Minibinder design against archaeal 5-formyltetrahydrofolate cyclo-ligase

Target, 5-formyltetrahydrofolate cyclo-ligase from Archaea (possibly one domain of it): MVREMDEEDEDEEDEDEGEGEEDIIRMRKQELRRYMMSLRDSLSREEMIRASNIIQEKVLKTDEFNSSSIVGLYSPIGSEVDTSTLARYAIEEGKILAYPRIEDRYTMVFAMVLDPAIDLTIGRYGILEPLPSKVVKPDLVIVPGLVWDEHGYRIGYGKGYYDRYLSMNRDAVMIGLAYDFQVLSSIPHSRMDVRVKMIVTERRSIRVVDDVMS
Starting minibinder, 63 residues: MSKILVLIVPPDGSPPQPVSLDEDGNPVLLSEFNAEDYDFEKATVYETGDGTLIYFIRPKEEQ

The predicted pose of the binder on its target:
Amino acid sequence: MVREMDEEDEDEEDEDEGEGEEDIIRMRKQELRRYMMSLRDSLSREEMIRASNIIQEKVLKTDEFNSSSIVGLYSPIGSEVDTSTLARYAIEEGKILAYPRIEDRYTMVFAMVLDPAIDLTIGRYGILEPLPSKVVKPDLVIVPGLVWDEHGYRIGYGKGYYDRYLSMNRDAVMIGLAYDFQVLSSIPHSRMDVRVKMIVTERRSIRVVDDVMS
Amino acid sequence: MSKILVLIVPPDGSPPQPVSLDEDGNPVLLSEFNAEDYDFEKATVYETGDGTLIYFIRPKEEQ
Repeated sequence: MVREMDEEDEDEEDEDEGEGEEDIIRMRKQELRRYMMSLRDSLSREEMIRASNIIQEKVLKTDEFNSSSIVGLYSPIGSEVDTSTLARYAIEEGKILAYPRIEDRYTMVFAMVLDPAIDLTIGRYGILEPLPSKVVKPDLVIVPGLVWDEHGYRIGYGKGYYDRYLSMNRDAVMIGLAYDFQVLSSIPHSRMDVRVKMIVTERRSIRVVDDVMS
Repeated sequence: MSKILVLIVPPDGSPPQPVSLDEDGNPVLLSEFNAEDYDFEKATVYETGDGTLIYFIRPKEEQ
């Protein structure tokens, strides 16, 4: 009765009978994720610093950053675009600064940080996370990703924390930071994937035109 | 898992550069490449902002 064990596995996927297309999407996302991670990790430190400075300067000039009251940032890992300049300006302008903290297998929250130099500690997955503090809801979220497209879709690291958070907090303005090579004309996405309002690279700022405009 | 062939085609007429990804996702220069082993019919293509094309091509299923 070995085949019936396979059917139990299929029971968890029976709701996905038409999922031949979803499996293809998942496979293509994984291919892109692998390729882009490798490409980003090949950047020199000087290239990362230069591009990150340009990207952050562009974000500082946006109405979205200047009008926000509670800014959610990420603490960069590896070759991610740096956010330290945004953090400094947010503090200087009197904004509430927040960073993500993993609460459990499925839940990410943003917790208030007064000084990112001393209020972050090593957390789940080896990334810096805020010490226990007040959970807040940012009105602006700065979003990391491995692959982006010009329509505002994103492929992240595959754990789904940002996808779940953003889907439950759609009132927040979302700005993606990326090196320009991470941005493609189009990437695979599912109907439920969240789109950001803007993607900022060292070469351009892409405003997603399919956002609702009355 | 089978290695994926990645072809990077610049818009400026430079030759395409073949790369594969190993099981850890690292690019590996293909020293030998046999087109007959790859399924170009199911290749996926992506385009960057500067017009570079990136082809992802899987080995043919089954042999």
All the structures here, and all the judgements of binding drawn from them, are computed; nothing has been measured.

What happens when three residues at the margin of the starting design change together: L to A at position 21, N to D at position 26 and K to M at position 42? In the binder, L21 sits on a strand and only grazes the target's E31, R34 and Y35. N26 and K42 are in loops, with slight contact to the target's S38 and R28 respectively. This candidate is predicted to bind far more weakly, so the starting design remains the current lead. The model no longer finds a placement it trusts, which leaves no new contacts to read. Trimming L21 to A removes greasy surface, which may contribute, but the three changes cannot be separated.

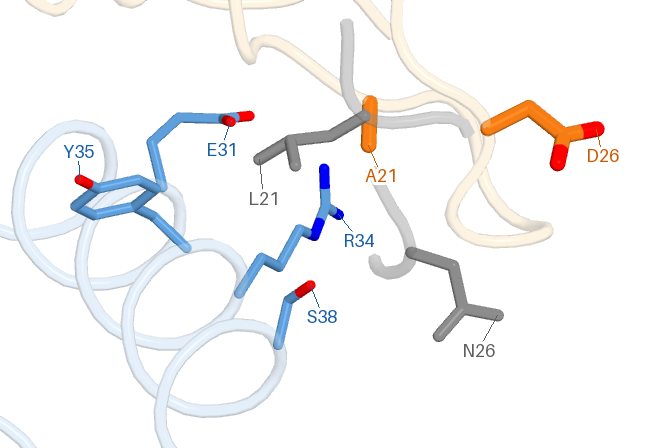
L21A and N26D near target residues E31, R34, Y35 and S38, with old side chains gray, new ones orange and the target's residues blue. These views use one predicted model apiece and draw its polar contacts as dashes; the description keeps to bonds found in a majority of the models.

Does it matter which way a greasy side chain branches? The next candidate makes one change, I to L at position 54, on a binder strand where I54 rests against the target's Y35. Predicted affinity increases by a large margin, and this becomes the current lead. L54 still lies against Y35, while the backbones of the binder's S2 and D22 each gain a hydrogen bond to the target's R34. The binder's P27 lets go of the target's S38. I and L have the same number of atoms but different shapes, so the likely reason is that L fits better against the ring of Y35.

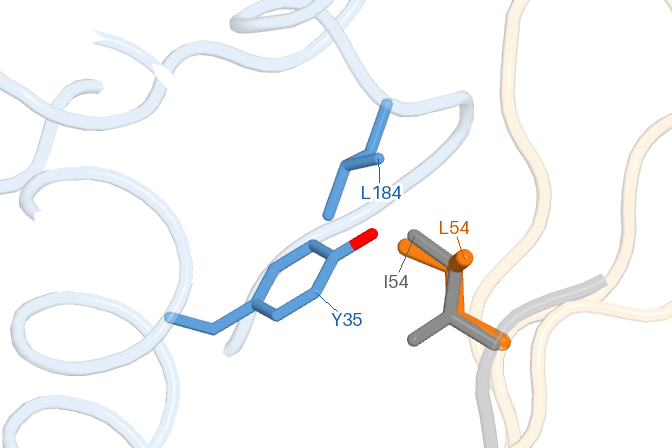
I54L beside target residues Y35 and L184.

Can the binder use charge against the target's R28? Two changes are made: L to K at position 29, a loop residue with no steady contact to the target, and T to D at position 44, on a strand. T44 hydrogen-bonds to the target's R28 and lies against it. The candidate ranks higher, by a clear but not dramatic step, and both changes are carried forward. D44 now forms a salt bridge with R28, though its negative charge also sits close to that of the target's E31. The binder's R58 gains contact with the target's M27. The opposite charges of D44 and R28 probably help, but K29 came along too, so the credit stays open.

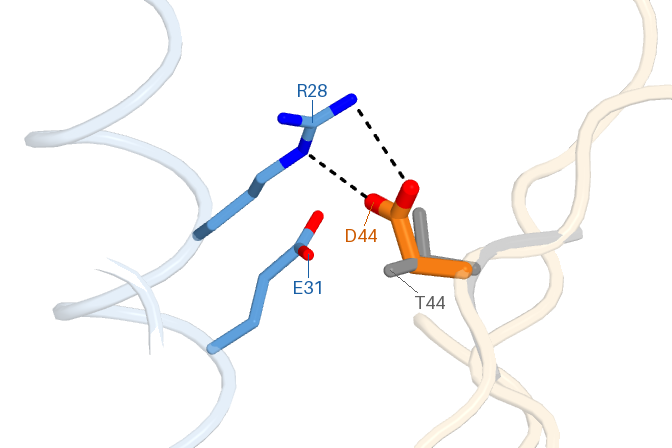
T44D beside target residues R28 and E31.

How does the patch around the target's Y35 respond to a larger residue on one strand and a smaller one on another? This candidate takes V to W at position 6 and F to I at position 56. Binder V6 touches Y35; binder F56 covers the target's E31, L32 and Y35. The pair is predicted to be strongly deleterious, and the current lead stands. W6 still meets Y35, but I56 keeps only E31 and L32. The binder's S2 loses its backbone hydrogen bond to R34, and its L21 comes away from Y35. I has no aromatic ring to set against Y35, which may be part of the cost, though W6 could be responsible as well.

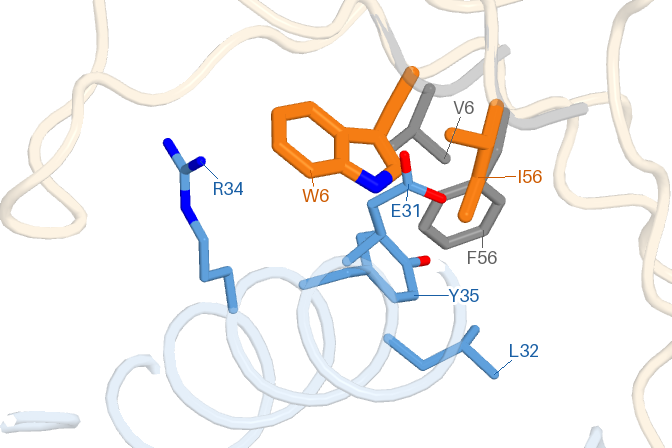
V6W and F56I near target residues E31, L32, R34 and Y35.

What if a side chain's charge is reversed where the binder holds the target through its backbone? The change is E to K at position 47, on a strand whose backbone pairs with the backbone of the target's S185. The prediction is neutral: this candidate ranks about level with the current lead, which is kept. K47 preserves the pairing and adds a second hydrogen bond from its backbone to S185. Since the contacts listed here run through the backbone, the identity of the side chain probably matters little.

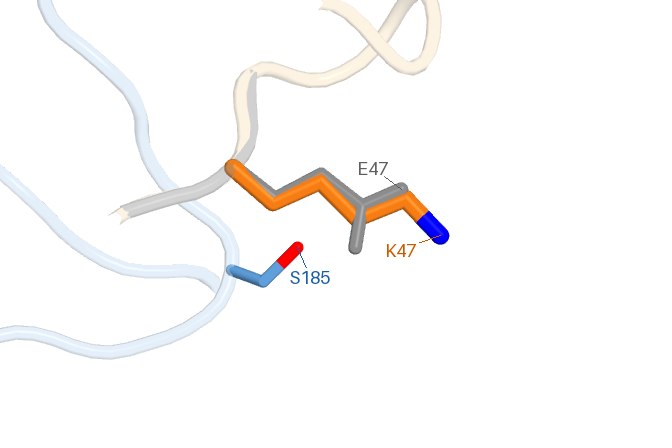
E47K beside target residue S185.

How much of the side chain at position 54 is needed? Here L becomes A, cutting back the residue that lies against the target's Y35. Predicted affinity decreases sharply, and the lead is unchanged. A54 scarcely reaches Y35. As this is the only change, the loss can be assigned to position 54, and the likely reason is the greasy surface that A lacks.

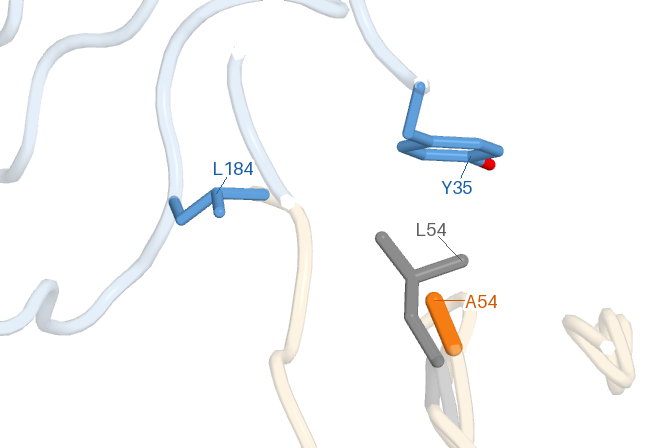
L54A beside target residues Y35 and L184.

Is the charge on the binder's R58 worth having? This loop residue lies against the target's M27 and forms a salt bridge with the target's E31, while sitting near the like charge of the target's R28. The change is R to V at position 58. The candidate is expected to be a far weaker binder, so R58 stays. V58 makes no steady contact with the target. V is short and uncharged, so it can neither pair with E31 nor, apparently, reach M27.

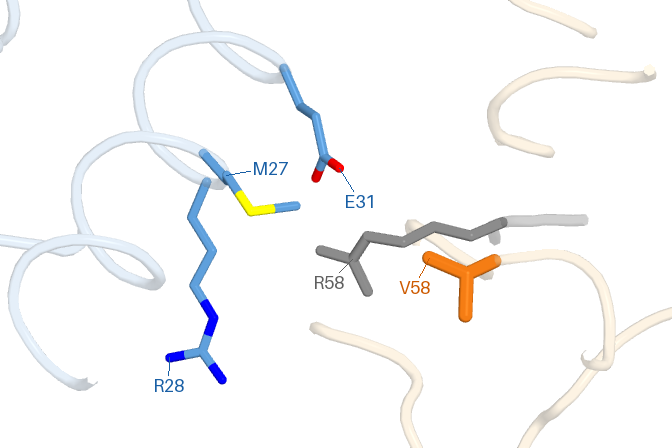
R58V near target residues M27, R28 and E31.

Would more aromatic character help around Y35? Two strand residues change, L to F at position 21 and F to Y at position 56. In the current lead, binder L21 touches the target's Y35, and binder F56 covers E31, L32 and Y35. This candidate ranks far lower, and the lead is kept. The model offers no reliable pose, so the contacts cannot explain the drop. Y56 would bring a polar hydroxyl to a largely greasy spot, a possible cost, but F21 is an equally open suspect.

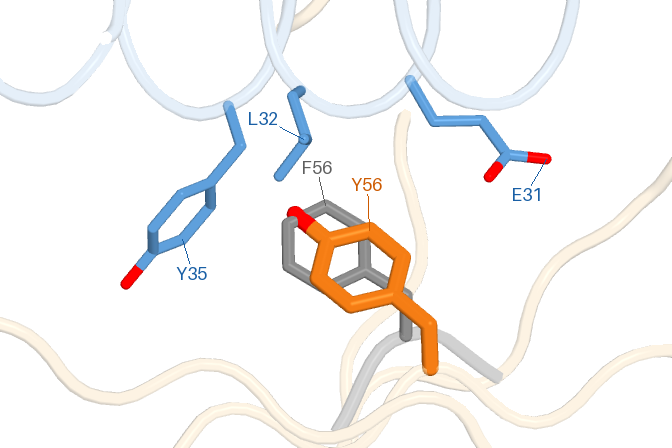
F56Y near target residues E31, L32 and Y35.

Can new greasy contact make up for a lost charge? The changes are D to S at position 44, removing the salt bridge to the target's R28, and G to L at position 49, a loop position that only brushes the target's E150, V183 and R204. The result is predicted to be neutral, and the current lead, with D44 and G49, is retained. S44 has slight contact with R28, while L49 now rests firmly on E150, V183 and R204, and the binder's T48 gains contact with the target's L184. A loss and a gain may be cancelling out, but testing the two together cannot show it.

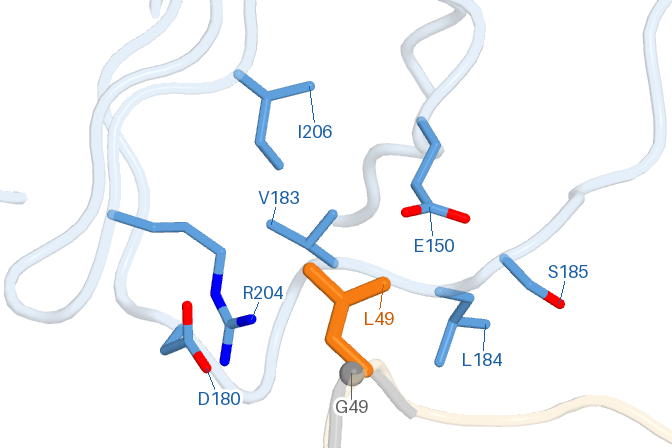
G49L near target residues E150, D180, V183, L184, S185, R204 and I206.

Is a slightly smaller greasy residue enough at position 54? The change is L to V, again where the binder meets the target's Y35. This candidate is predicted to bind more weakly, though the drop is smaller than with A, and L54 stays. V54 still touches Y35. V is one carbon shorter than L, so it probably covers less of the ring.

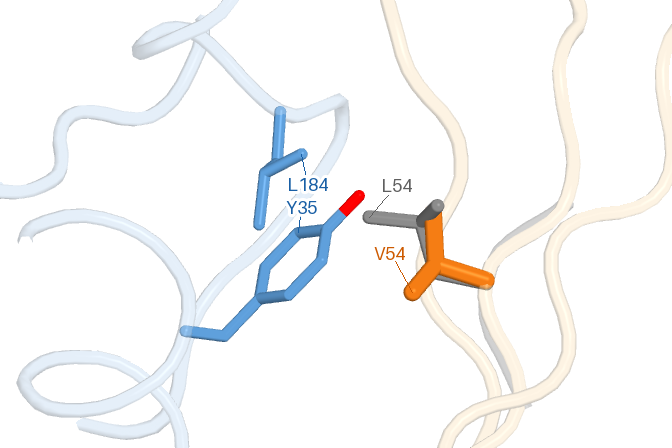
L54V beside target residues Y35 and L184.

What if an aromatic residue is added in a loop while one is removed from a strand? E becomes Y at position 23, where the binder's backbone hydrogen-bonds to the target's R34, and F becomes I at position 56, which covers the target's E31, L32 and Y35. The candidate ranks lower, and neither change is kept. Y23 only skims R34, and I56 holds on to E31 alone, although the binder's I4 gains contact with R34. The smaller, non-aromatic I56 covers less of the target, a plausible cause that remains tangled with the change at 23.

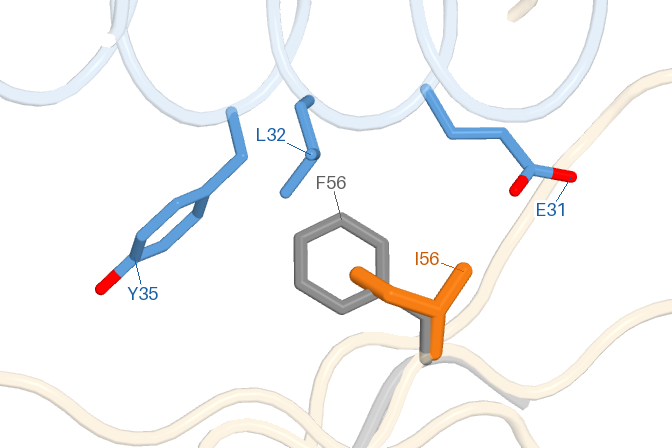
F56I near target residues E31, L32 and Y35.

Could the greasy cluster be repacked as a whole? Three strand residues change: L to F at 21, L to M at 54 and F to L at 56. The first two touch the target's Y35 in the current lead, and F56 covers E31, L32 and Y35. Predicted affinity decreases, and the lead holds. F21 stays on Y35, M54 touches both Y35 and the target's M36, and L56 keeps E31 and L32 but misses Y35. Elsewhere, the binder's I8 leaves Y35 and its R58 leaves M27. The new mix of shapes seems to fit less well overall, with no single change to blame.

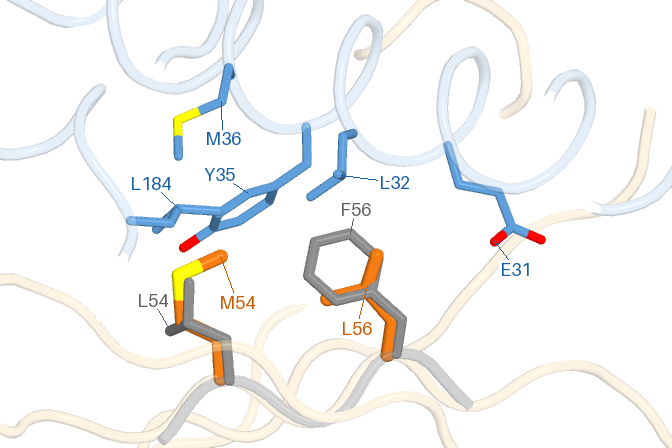
L54M and F56L near target residues E31, L32, Y35, M36 and L184.

Can changes mostly away from the target matter? This candidate combines K to N at position 3, F to I at position 33 and E to K at position 47. K3 and F33 are loop residues without steady target contact, and E47 is the strand residue whose backbone pairs with the target's S185. The combination is expected to be a stronger binder, a plain improvement, and all three changes enter the new current lead. N3 and I33 still make no steady contact, while K47 keeps its pairing and adds a backbone hydrogen bond to S185. K47 was neutral by itself in an earlier background, so the contacts do not explain the gain.

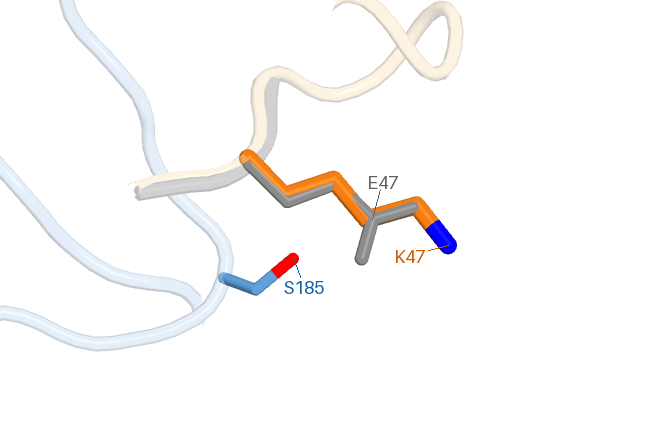
E47K beside target residue S185.

Will any positive charge do at position 58? R becomes K, where binder R58 touches the target's M27, pairs with E31 and sits near R28. Predicted affinity falls steeply, and R58 is kept. No dependable pose emerges, so the new contacts are unknown. K carries the same charge as R but on a slimmer, differently shaped end, which suggests that charge alone is not enough.

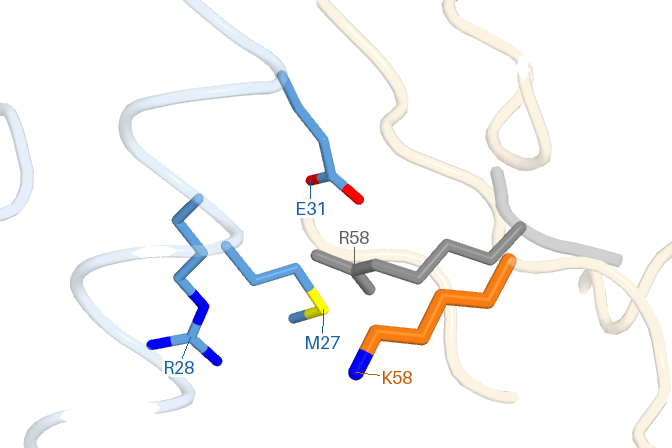
R58K near target residues M27, R28 and E31, with the variant laid onto the earlier design's pose.

How does the Y35 patch take a charge, a larger aromatic and a smaller greasy residue all at once? The changes are L to E at 21, L to Y at 54 and F to V at 56. Binder L21 touches the target's Y35 and S38, L54 touches Y35, and F56 covers E31, L32 and Y35. The candidate is predicted to bind far more weakly, leaving the lead in place. Again there is no trustworthy pose. A charged E in greasy surroundings is a likely burden, but the three effects cannot be divided.

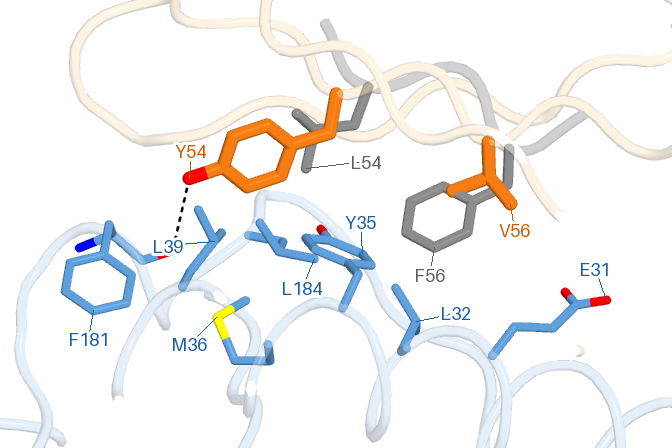
L54Y and F56V near target residues E31, L32, Y35, M36, L39, F181 and L184.

Does every residue that touches Y35 need to be greasy? The change is I to T at position 8, on a strand where I8 lies against that target residue. The prediction is neutral, and I8 is retained. T8 makes only faint contact with Y35. That so little is lost suggests I8 contributes little, perhaps because other binder residues already cover the ring.

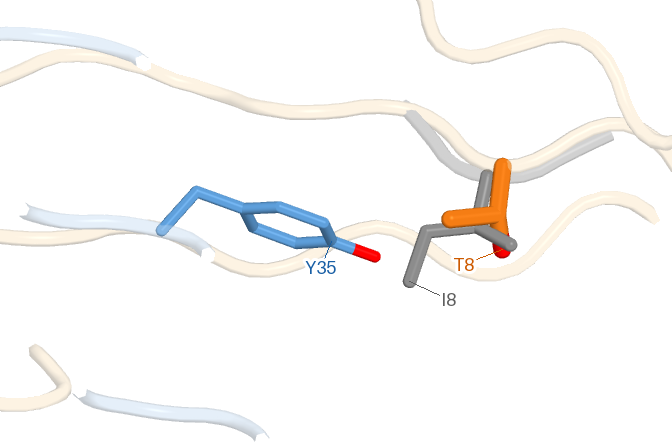
I8T beside target residue Y35.

What does F56 provide that another large greasy residue might not? F becomes L at position 56, and nothing else changes. F56 covers the target's E31, L32 and Y35. This candidate is expected to be a much weaker binder, and F56 stays. L56 keeps E31 and L32 but loses Y35. The binder's V19 picks up Y35, while L21 lets it go and D22 loses its backbone hydrogen bond to R34. The likely reason is that L, without an aromatic ring, is a poor substitute against Y35.

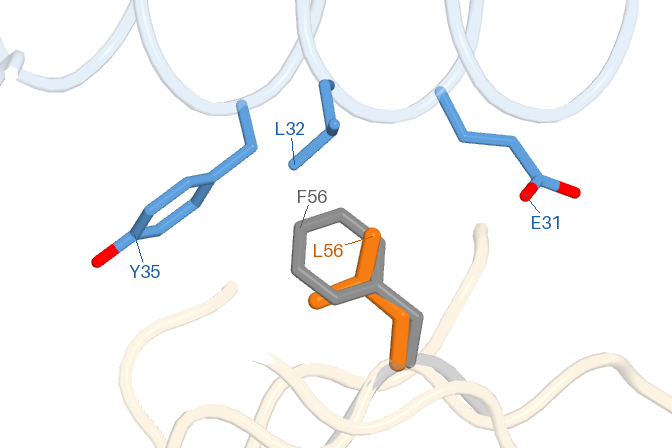
F56L near target residues E31, L32 and Y35.

The best design overall is therefore the lead that combines L54, K29, D44, N3, I33 and K47, and it is predicted to bind far more tightly than the starting design: MSNILVLIVPPDGSPPQPVSLDEDGNPVKLSEINAEDYDFEKADVYKTGDGTLLYFIRPKEEQ

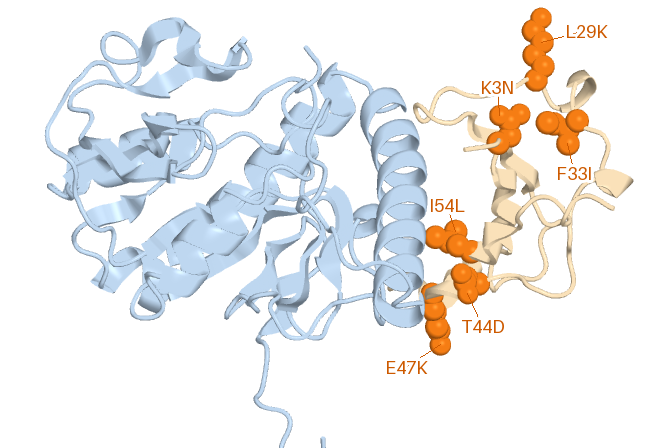
The whole final complex, with the target pale blue, the binder pale orange and the side chains that differ from the start shown as orange spheres.

What do the predictions favor against this target? Above all, a greasy, well-shaped patch around the target's Y35. At binder position 54, L is preferred: I, V and A each rank lower in single comparisons, and M and Y appear only in weaker combinations. Position 56 wants F. L alone costs a great deal there, and I, V and Y all occur in candidates that rank lower, though always with other changes. Position 21 is best left as L, with some doubt, because A, F and E were tried only in company.

At the edge of this patch, position 58 wants R, which combines contact to M27 with a salt bridge to E31; neither V nor K replaces it. Position 44 faces R28 and can carry a negative D, but its value is unproven, since S was neutral when paired with L at position 49. At position 47, the backbone pairing with S185 is the feature to preserve, and either E or K is tolerated. Position 8 is forgiving, accepting T as well as I.

The things to avoid are shrinking the side chain at 54, giving up the aromatic ring at 56, and replacing R58. It is also wise to be wary of changing several residues of the Y35 patch together: every such candidate here is predicted to be weaker, and the combination hides which change is at fault.